Tuning a minibinder against an Aspergillus GXWXG domain protein

The starting design is a helical minibinder of 66 residues, modelled against a GXWXG domain-containing protein from Aspergillus. All structures and binding effects described here are calculated, and none has been measured.

Target: MAGPEEQFIQLTKATGLVPESTVENVYNQLKPVPPSFLIGKWDGGDIDTGHIGHKLLKDMKWAGKDFRSVDDGDPIMVYDAEGNRVWREDWGHCSLREMVYRGVTSTAMIYDQKPIFDHFRYVTDNMVAGAMDTPKLFGTKGTYYFYLTRRSSSSL

Starting design: DREEPLEILEEMLDMAVEDEVDLTDAQFRERVRLLVSLMPPSLMGRRVRELTEKAIRQHREARAAQ

Structure prediction before any mutation:
Amino acid sequence: MAGPEEQFIQLTKATGLVPESTVENVYNQLKPVPPSFLIGKWDGGDIDTGHIGHKLLKDMKWAGKDFRSVDDGDPIMVYDAEGNRVWREDWGHCSLREMVYRGVTSTAMIYDQKPIFDHFRYVTDNMVAGAMDTPKLFGTKGTYYFYLTRRSSSSL
Amino acid sequence: DREEPLEILEEMLDMAVEDEVDLTDAQFRERVRLLVSLMPPSLMGRRVRELTEKAIRQHREARAAQ
Repeated sequence: MAGPEEQFIQLTKATGLVPESTVENVYNQLKPVPPSFLIGKWDGGDIDTGHIGHKLLKDMKWAGKDFRSVDDGDPIMVYDAEGNRVWREDWGHCSLREMVYRGVTSTAMIYDQKPIFDHFRYVTDNMVAGAMDTPKLFGTKGTYYFYLTRRSSSSL
Repeated sequence: DREEPLEILEEMLDMAVEDEVDLTDAQFRERVRLLVSLMPPSLMGRRVRELTEKAIRQHREARAAQ
């Protein structure tokens, strides 16, 4: 049987709705990552379970997250009309901290301006799984699951 | 265009009215404020105001019916 990392990767490739409980089961088996793991620039994607977050991030053309340090990051980079990857200023900045989530201590991203915690887990050296934890916005509506893939270092 | 973000906001507000009946009026208004904060600032105006006022009325009615 494939391990939870490979199972998560397969869920990111699904072409239709994935039951949220299926994603939850796999996510809960994934290993933690330290805050230093997240430093860098990341391309974003999600697993469509029917959570409203899918429509929201698709509409804004969410591109990913950029983390300059554990105290300074941009949680919402988007594509503009010309295809440029730009910071969405109205979503502000963020920080990274270790946090217990579902009994596991891993890195969470904390929004400066929204009551949202994003909890990361290991998938590969270049990929993390994310779970959006925001009772104040969505109450008990379930969990939005996403992933980040490390961008190539093509700054040359 | 602008219709898609308004449809998303309406859906979020409808979900909140349906599932958060036991919130007080003050708590529900704060939930609405937070949901609106997810929308682009350029969307603010008459349509957003109408959607939020409708949600607040619907929540009050649902809570009163308990």

The binder rests on the target through its first two helices. On helix 1, P5, I8, E11, M12 and M15 lie along the target helix bearing I52, K55, L56 and D59. Binder E11 forms a salt bridge with target K55, and binder D19 forms one with target K141.

On helix 2, L34, L35 and L38 cover a largely nonpolar target patch that includes L56, W91, P115, L137 and F138. Binder R31 hydrogen-bonds to the backbone of target K136, the backbone of binder S37 bonds to target K114, and binder P41 leans on target D90.

Each round makes swaps in the binder and is compared with the parent sequence, meaning the best design so far.

Problem: Round 1 makes P5K + D19N in helix 1. How does the design respond?

Solution: Predicted affinity is higher, and this becomes the parent sequence. Binder P5 only rested against target D59, whereas K5 adds a salt bridge. N19 gives up the bridge to target K141 and hardly reaches it. Binder M15 also leaves K141, while R31 gains a hydrogen bond to the backbone of target P135. The new charge pair may outweigh the old, though neither swap is tested alone.

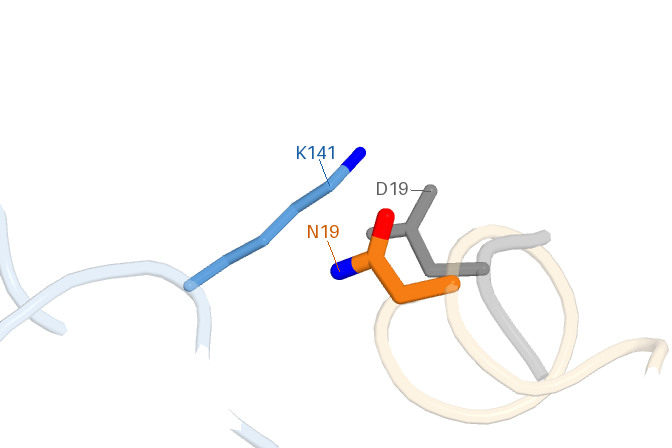
D19N beside target K141, with the old side chain in gray, the new one in orange and the target in blue. Each close-up shows one of several predicted models, with close polar atoms joined by dashes; some don't hold up in repeat predictions, and the text doesn't count them.

Problem: Round 2 tries M15E + R49A, in helices 1 and 3. What follows?

Solution: Predicted binding is about the same, so the parent sequence stays. Binder M15 sat against target I52, which E15 only grazes. Position 49 has no lasting target contact either way. The methionine's packing seems to contribute little.

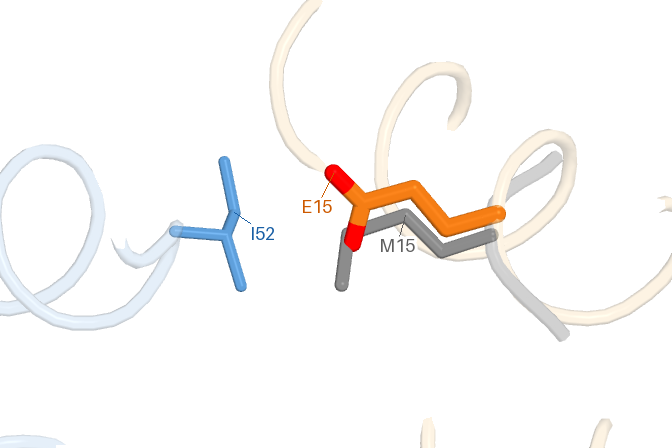
M15E next to target I52.

Problem: What comes of E11F + N19Y + E20Q + S37D in round 3?

Solution: The result is a large predicted loss. The variant cannot be placed reliably, so only the old contacts offer clues. F11 cannot keep the salt bridge to target K55, and D37 replaces a serine that hydrogen-bonded to target K114. Binder N19 and E20 were marginal contacts, but the blame cannot be assigned.

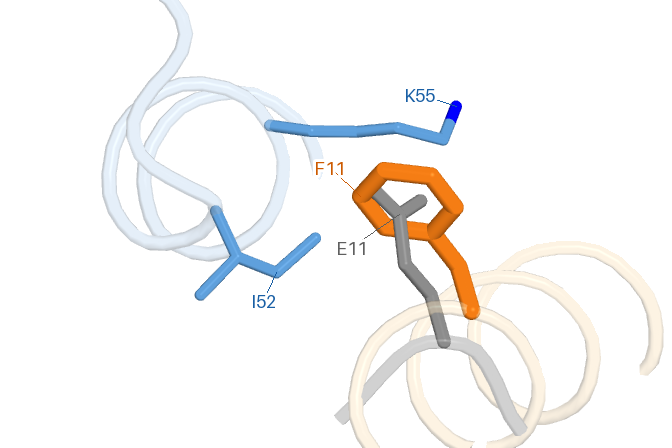
E11F with target I52 and K55.

Problem: Round 4 combines E4M + K5H + E20D + L35Q. Where does it land?

Solution: The calculation strongly disfavors it and finds no dependable pose. Binder L35 lay against target L137 and F138, a greasy surface poorly suited to glutamine's amide. Histidine, mostly neutral, is also a doubtful substitute for K5 opposite target D59. Either could outweigh removing binder E4 from beside that same acid.

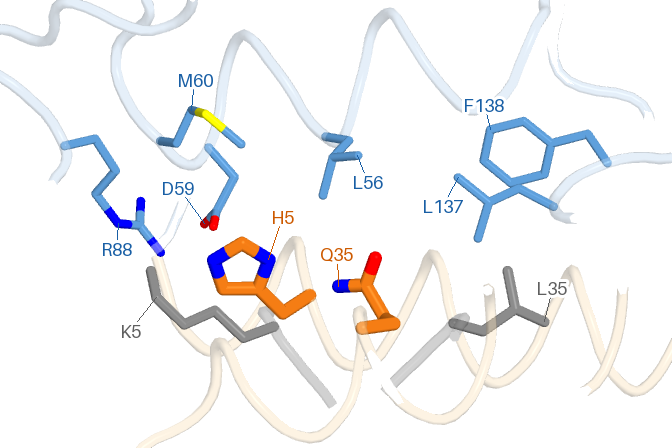
L35Q and K5H, overlaid on the earlier pose, with target D59, L137 and F138.

Problem: Round 5 changes helix 2 with L34E + L38N. What is the effect?

Solution: Predicted binding is much weaker, and the binder's position becomes uncertain. Its L34 covered target P115 and K136, while its L38 nestled among target L56, W91, K114 and L137. Polar groups here would probably shed water without finding good partners in return.

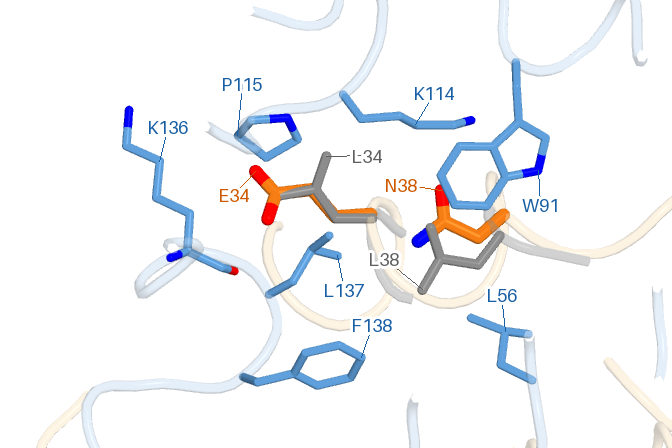
L38N and L34E, superimposed on the earlier pose, among target L56, W91, P115 and L137.

Problem: How does L34F + M39Q fare in round 6?

Solution: Predicted affinity falls sharply, with no trustworthy pose. Binder M39, in the loop after helix 2, only skimmed target L56, R88 and D90. F34 stays hydrophobic, but its ring may be too bulky beside target P115 and K136. The glutamine could share responsibility.

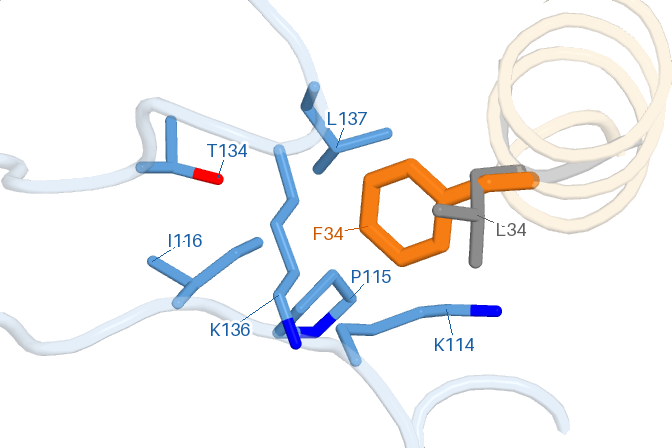
L34F, placed on the earlier pose, near target P115, K136 and L137.

Problem: Round 7 tests N19L + L38I. What does the calculation say?

Solution: Predicted affinity is lower. Binder L19 loses the faint touch on target K141, and I38 meets the same target residues as leucine did: L56, W91, K114 and L137. These contacts do not explain the drop.

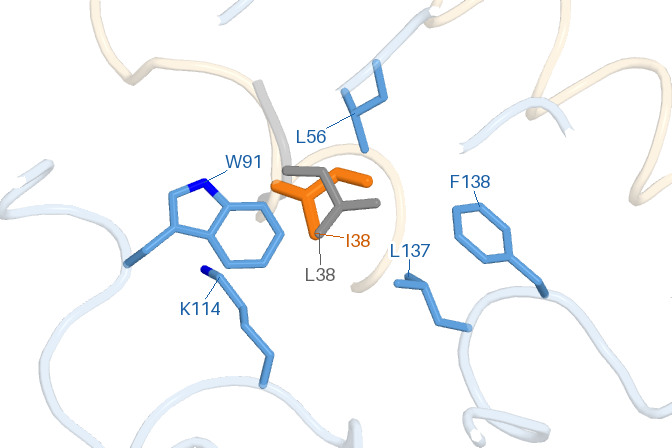
L38I amid target L56, W91, K114 and L137.

Problem: What happens with L34P + L38Q in round 8?

Solution: A large predicted loss follows, and no pose is convincing. The binder gives up the leucines facing target P115 and W91. Proline lacks the backbone NH that a helix needs and may distort helix 2, while glutamine brings a polar group to a nonpolar patch.

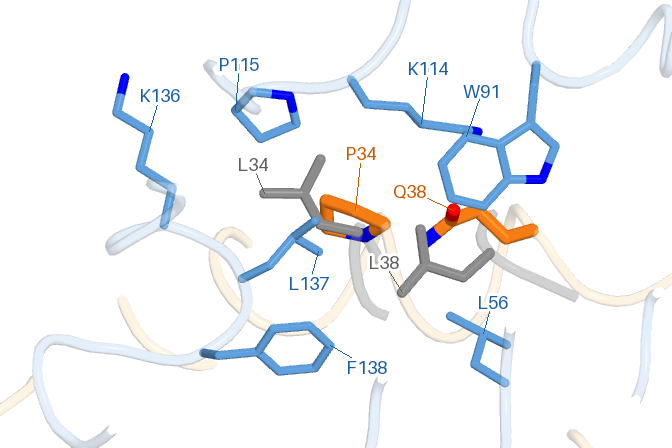
L38Q and L34P, overlaid on the earlier pose, with target L56, W91, P115 and L137.

Problem: Round 9 brings E11D + E20R + R31K + P40G. How does it compare?

Solution: Predicted binding is far weaker. Binder D11 keeps its contacts with target I52 and K55, while R20 and G40 only brush the target. K31 still bonds to the backbone of target K136, but loses the bond to P135 and the packing on K136 and L137. Binder S37 loses its backbone bond to target K114, although M39 settles onto target L56. Arginine's broad, flat tip may bridge backbone carbonyls in a way lysine cannot, but that swap is not isolated.

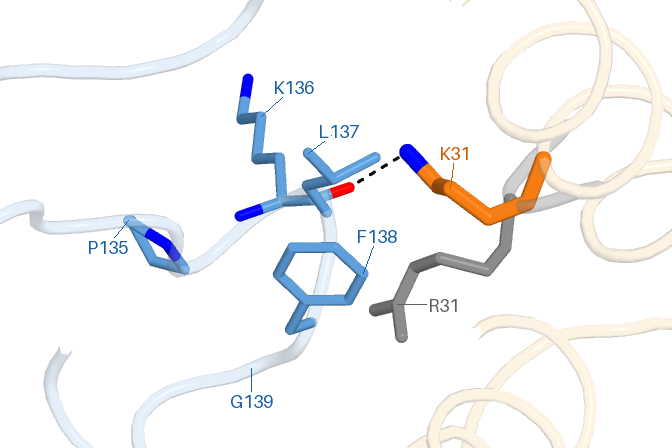
R31K along target P135, K136 and L137.

Problem: Round 10 applies L35V + S37G to helix 2. What results?

Solution: The pair is disfavored by the calculation. Binder V35 keeps target L137 but no longer reaches F138. G37 retains the backbone bond to target K114 and loses the side-chain one. Binder L38 slips off target L56, and binder D1 nears the like-charged target D59. New packing by binder M15 on target F138 and binder N19 on target K141 apparently cannot compensate.

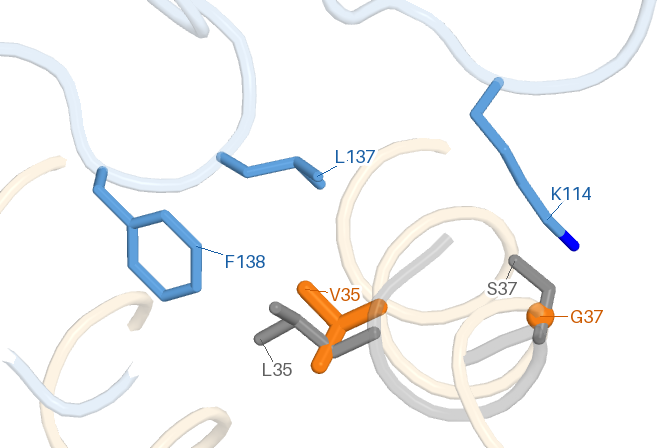
L35V and S37G facing target K114, L137 and F138.

Problem: What does K5Q + I8L + E20A + L38V do in round 11?

Solution: Predicted affinity is essentially unchanged, and the parent sequence is kept. Binder Q5 trades the salt bridge to target D59 for a hydrogen bond, and binder E4 no longer sits close to that acid. L8 keeps target I52, K55 and L56 but leaves D59. A20 makes no stable contact, and V38 keeps all of leucine's partners. A smaller hydrophobe can evidently serve at 38, at least in this company.

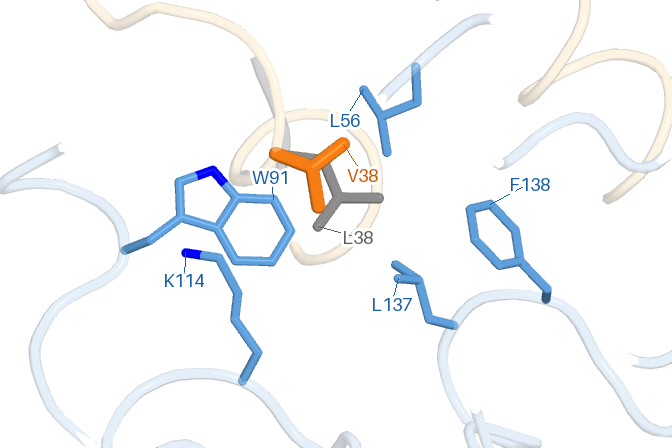
L38V among target L56, W91, K114 and L137.

Problem: Round 12 introduces E11N + E20V + R31E + L35F. How does it turn out?

Solution: Predicted affinity is much lower, and the pose is unresolved. Glutamate cannot donate the hydrogen bonds that binder R31 gave to the backbone of target P135 and K136. N11 lacks the charge that paired with target K55, and F35 may crowd target L137 and F138. Any of these could contribute.

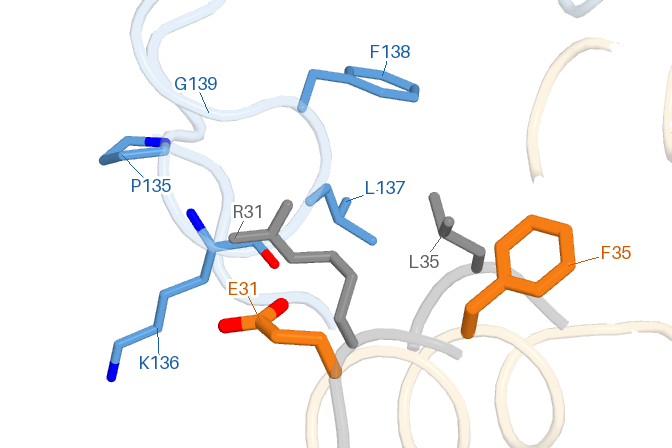
R31E and L35F, superimposed on the earlier pose, beside target P135, K136, L137 and F138.

Problem: In round 13, what is the effect of E4L + I8Q + R31V + S37Q?

Solution: The set is heavily disfavored by the calculation, with no reliable placement. Binder Q8 puts a polar group where isoleucine met target I52 and L56. Valine at 31 cannot hydrogen-bond through its side chain, and Q37 is much longer than the serine beside target K114. Both binding helices may be unsettled at once.

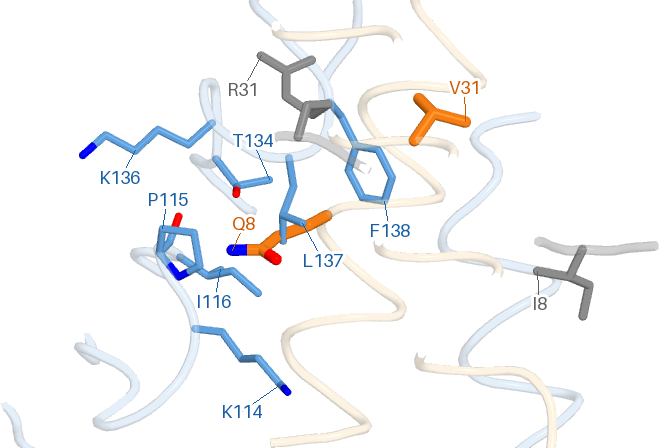
R31V and I8Q, placed on the earlier pose, with target residues including K136, L137 and F138.

Problem: Round 14 makes E4N + R31E + L34F + S37E. What is the verdict?

Solution: It brings a steep predicted loss and no credible pose. N4 removes a like charge near target D59, and E37 could in principle pair with target K114. However, binder R31 and L34, which both lay against target K136, are gone. Their replacements each appeared in earlier predicted losses, which makes them plausible causes.

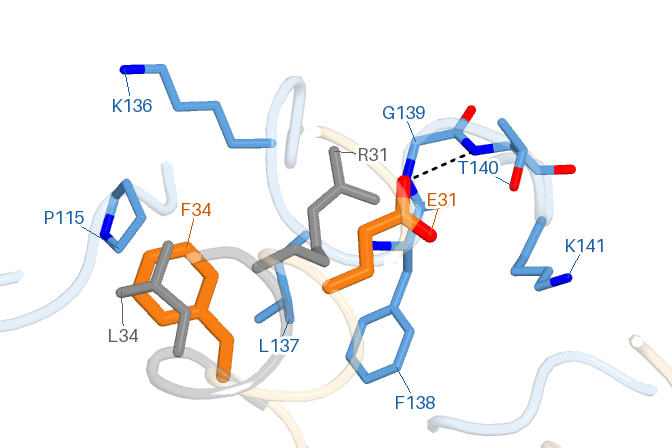
R31E and L34F near target P115, K136 and L137.

Problem: Round 15 makes D1G + E4R + V21P + M39F. What is the effect?

Solution: There is a predicted gain, and this becomes the parent sequence. Binder F39 packs against target L56, which methionine only skimmed, and binder M12 now reaches L56 too. G1 and R4 make only light contact, but they remove acids from the end of the binder nearest target D59. P21 has no regular contact, like the valine before it. Fuller cover of L56 and less repulsion may both help, though the swaps share the credit.

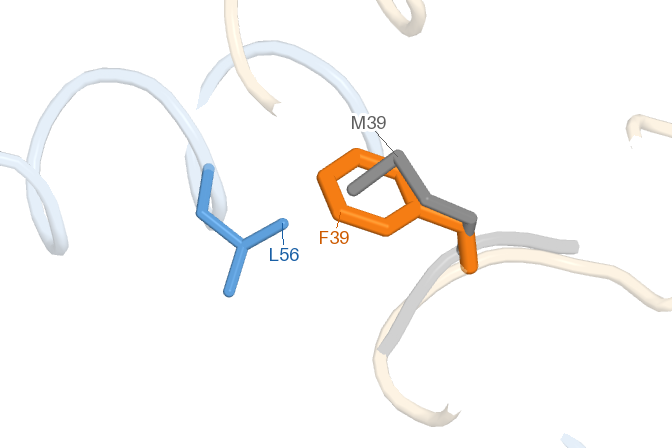
M39F beside target L56.

Problem: How does K5R + R31L + L34I + P41D perform in round 16?

Solution: Predicted binding is much weaker. Binder R5 keeps the salt bridge to target D59 and adds packing. L31 loses the backbone bonds to target P135 and K136, touching only L137. I34 keeps target P115 and L137 but leaves K136. D41 loses a light touch on target D90, and binder L38 comes off target L56. The loosened grip around K136 is a likely contributor.

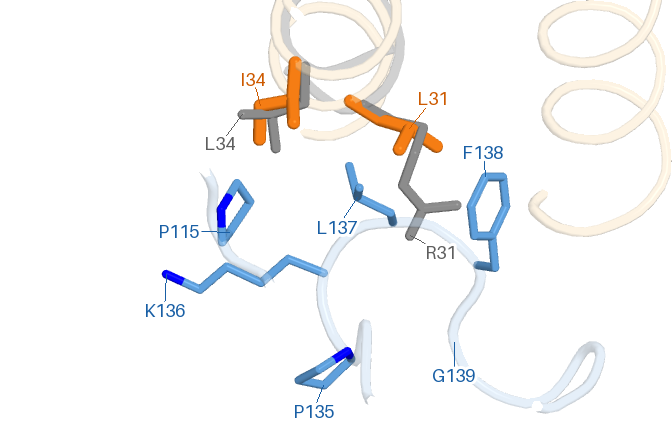
R31L and L34I with target P115, P135, K136 and L137.

Problem: Round 17 pairs R31L + L34G. What comes of it?

Solution: Predicted affinity is lower. Binder L31 again keeps only target L137, and G34 gives up target P115 and K136 and scarcely meets L137. Binder K5 and M15 gain packing on target D59 and K141, respectively. The drop is milder than in round 16 despite the missing side chain, which suggests that the other swaps there mattered too.

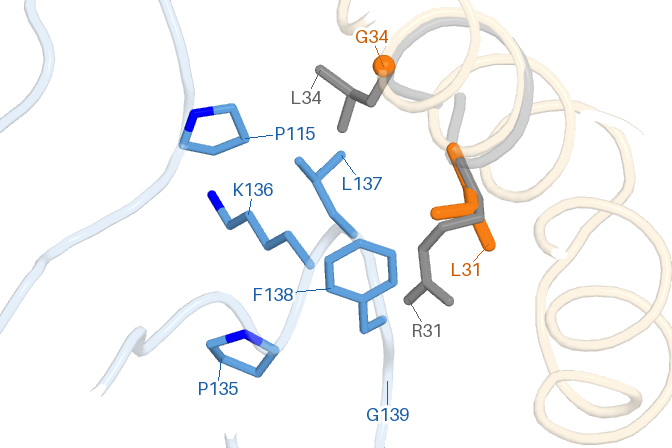
R31L and L34G opposite target P115, P135, K136 and L137.

The best design overall comes from round 15 and carries D1G + E4R + P5K + D19N + V21P + M39F. Its predicted binding is stronger than the starting design's, and its interface is modelled with confidence.

Final design: GRERKLEILEEMLDMAVENEPDLTDAQFRERVRLLVSLFPPSLMGRRVRELTEKAIRQHREARAAQ

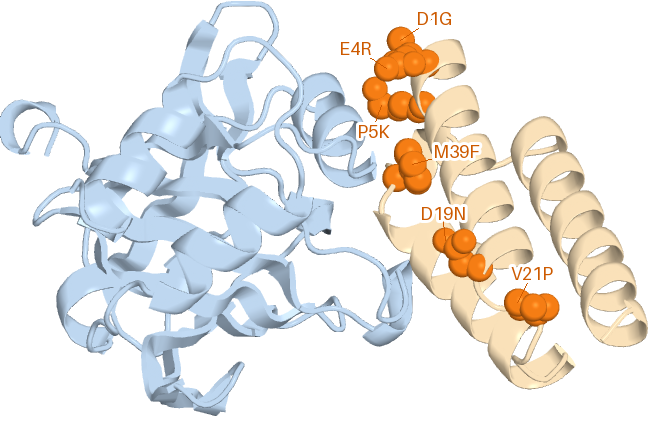
The final complex, with the target in pale blue, the binder in pale orange and the side chains that differ from the start as orange spheres.

For this target, the predictions favor a hydrophobic core flanked by well-placed polar groups, although every swap came with others and single-position lessons remain inferences. On binder helix 2, they favor arginine at 31 for the backbone of target P135 and K136, leucines at 34 and 35 for target P115, L137 and F138, and serine at 37 beside target K114. Position 38 suits leucine against target L56 and W91, with valine tolerated in one combination. Phenylalanine at 39 adds cover on L56.

On binder helix 1, the calculation favors hydrophobes at 8 and 12 against target I52 and its neighbours, and glutamate at 11 for target K55. Lysine or perhaps glutamine suits position 5, with no acid nearby to face target D59. Binder M15 and the salt bridge to target K141 appear dispensable. The predictions argue against replacing R31 or L34, putting polar side chains at 8, 35 or 38, and enlarging S37.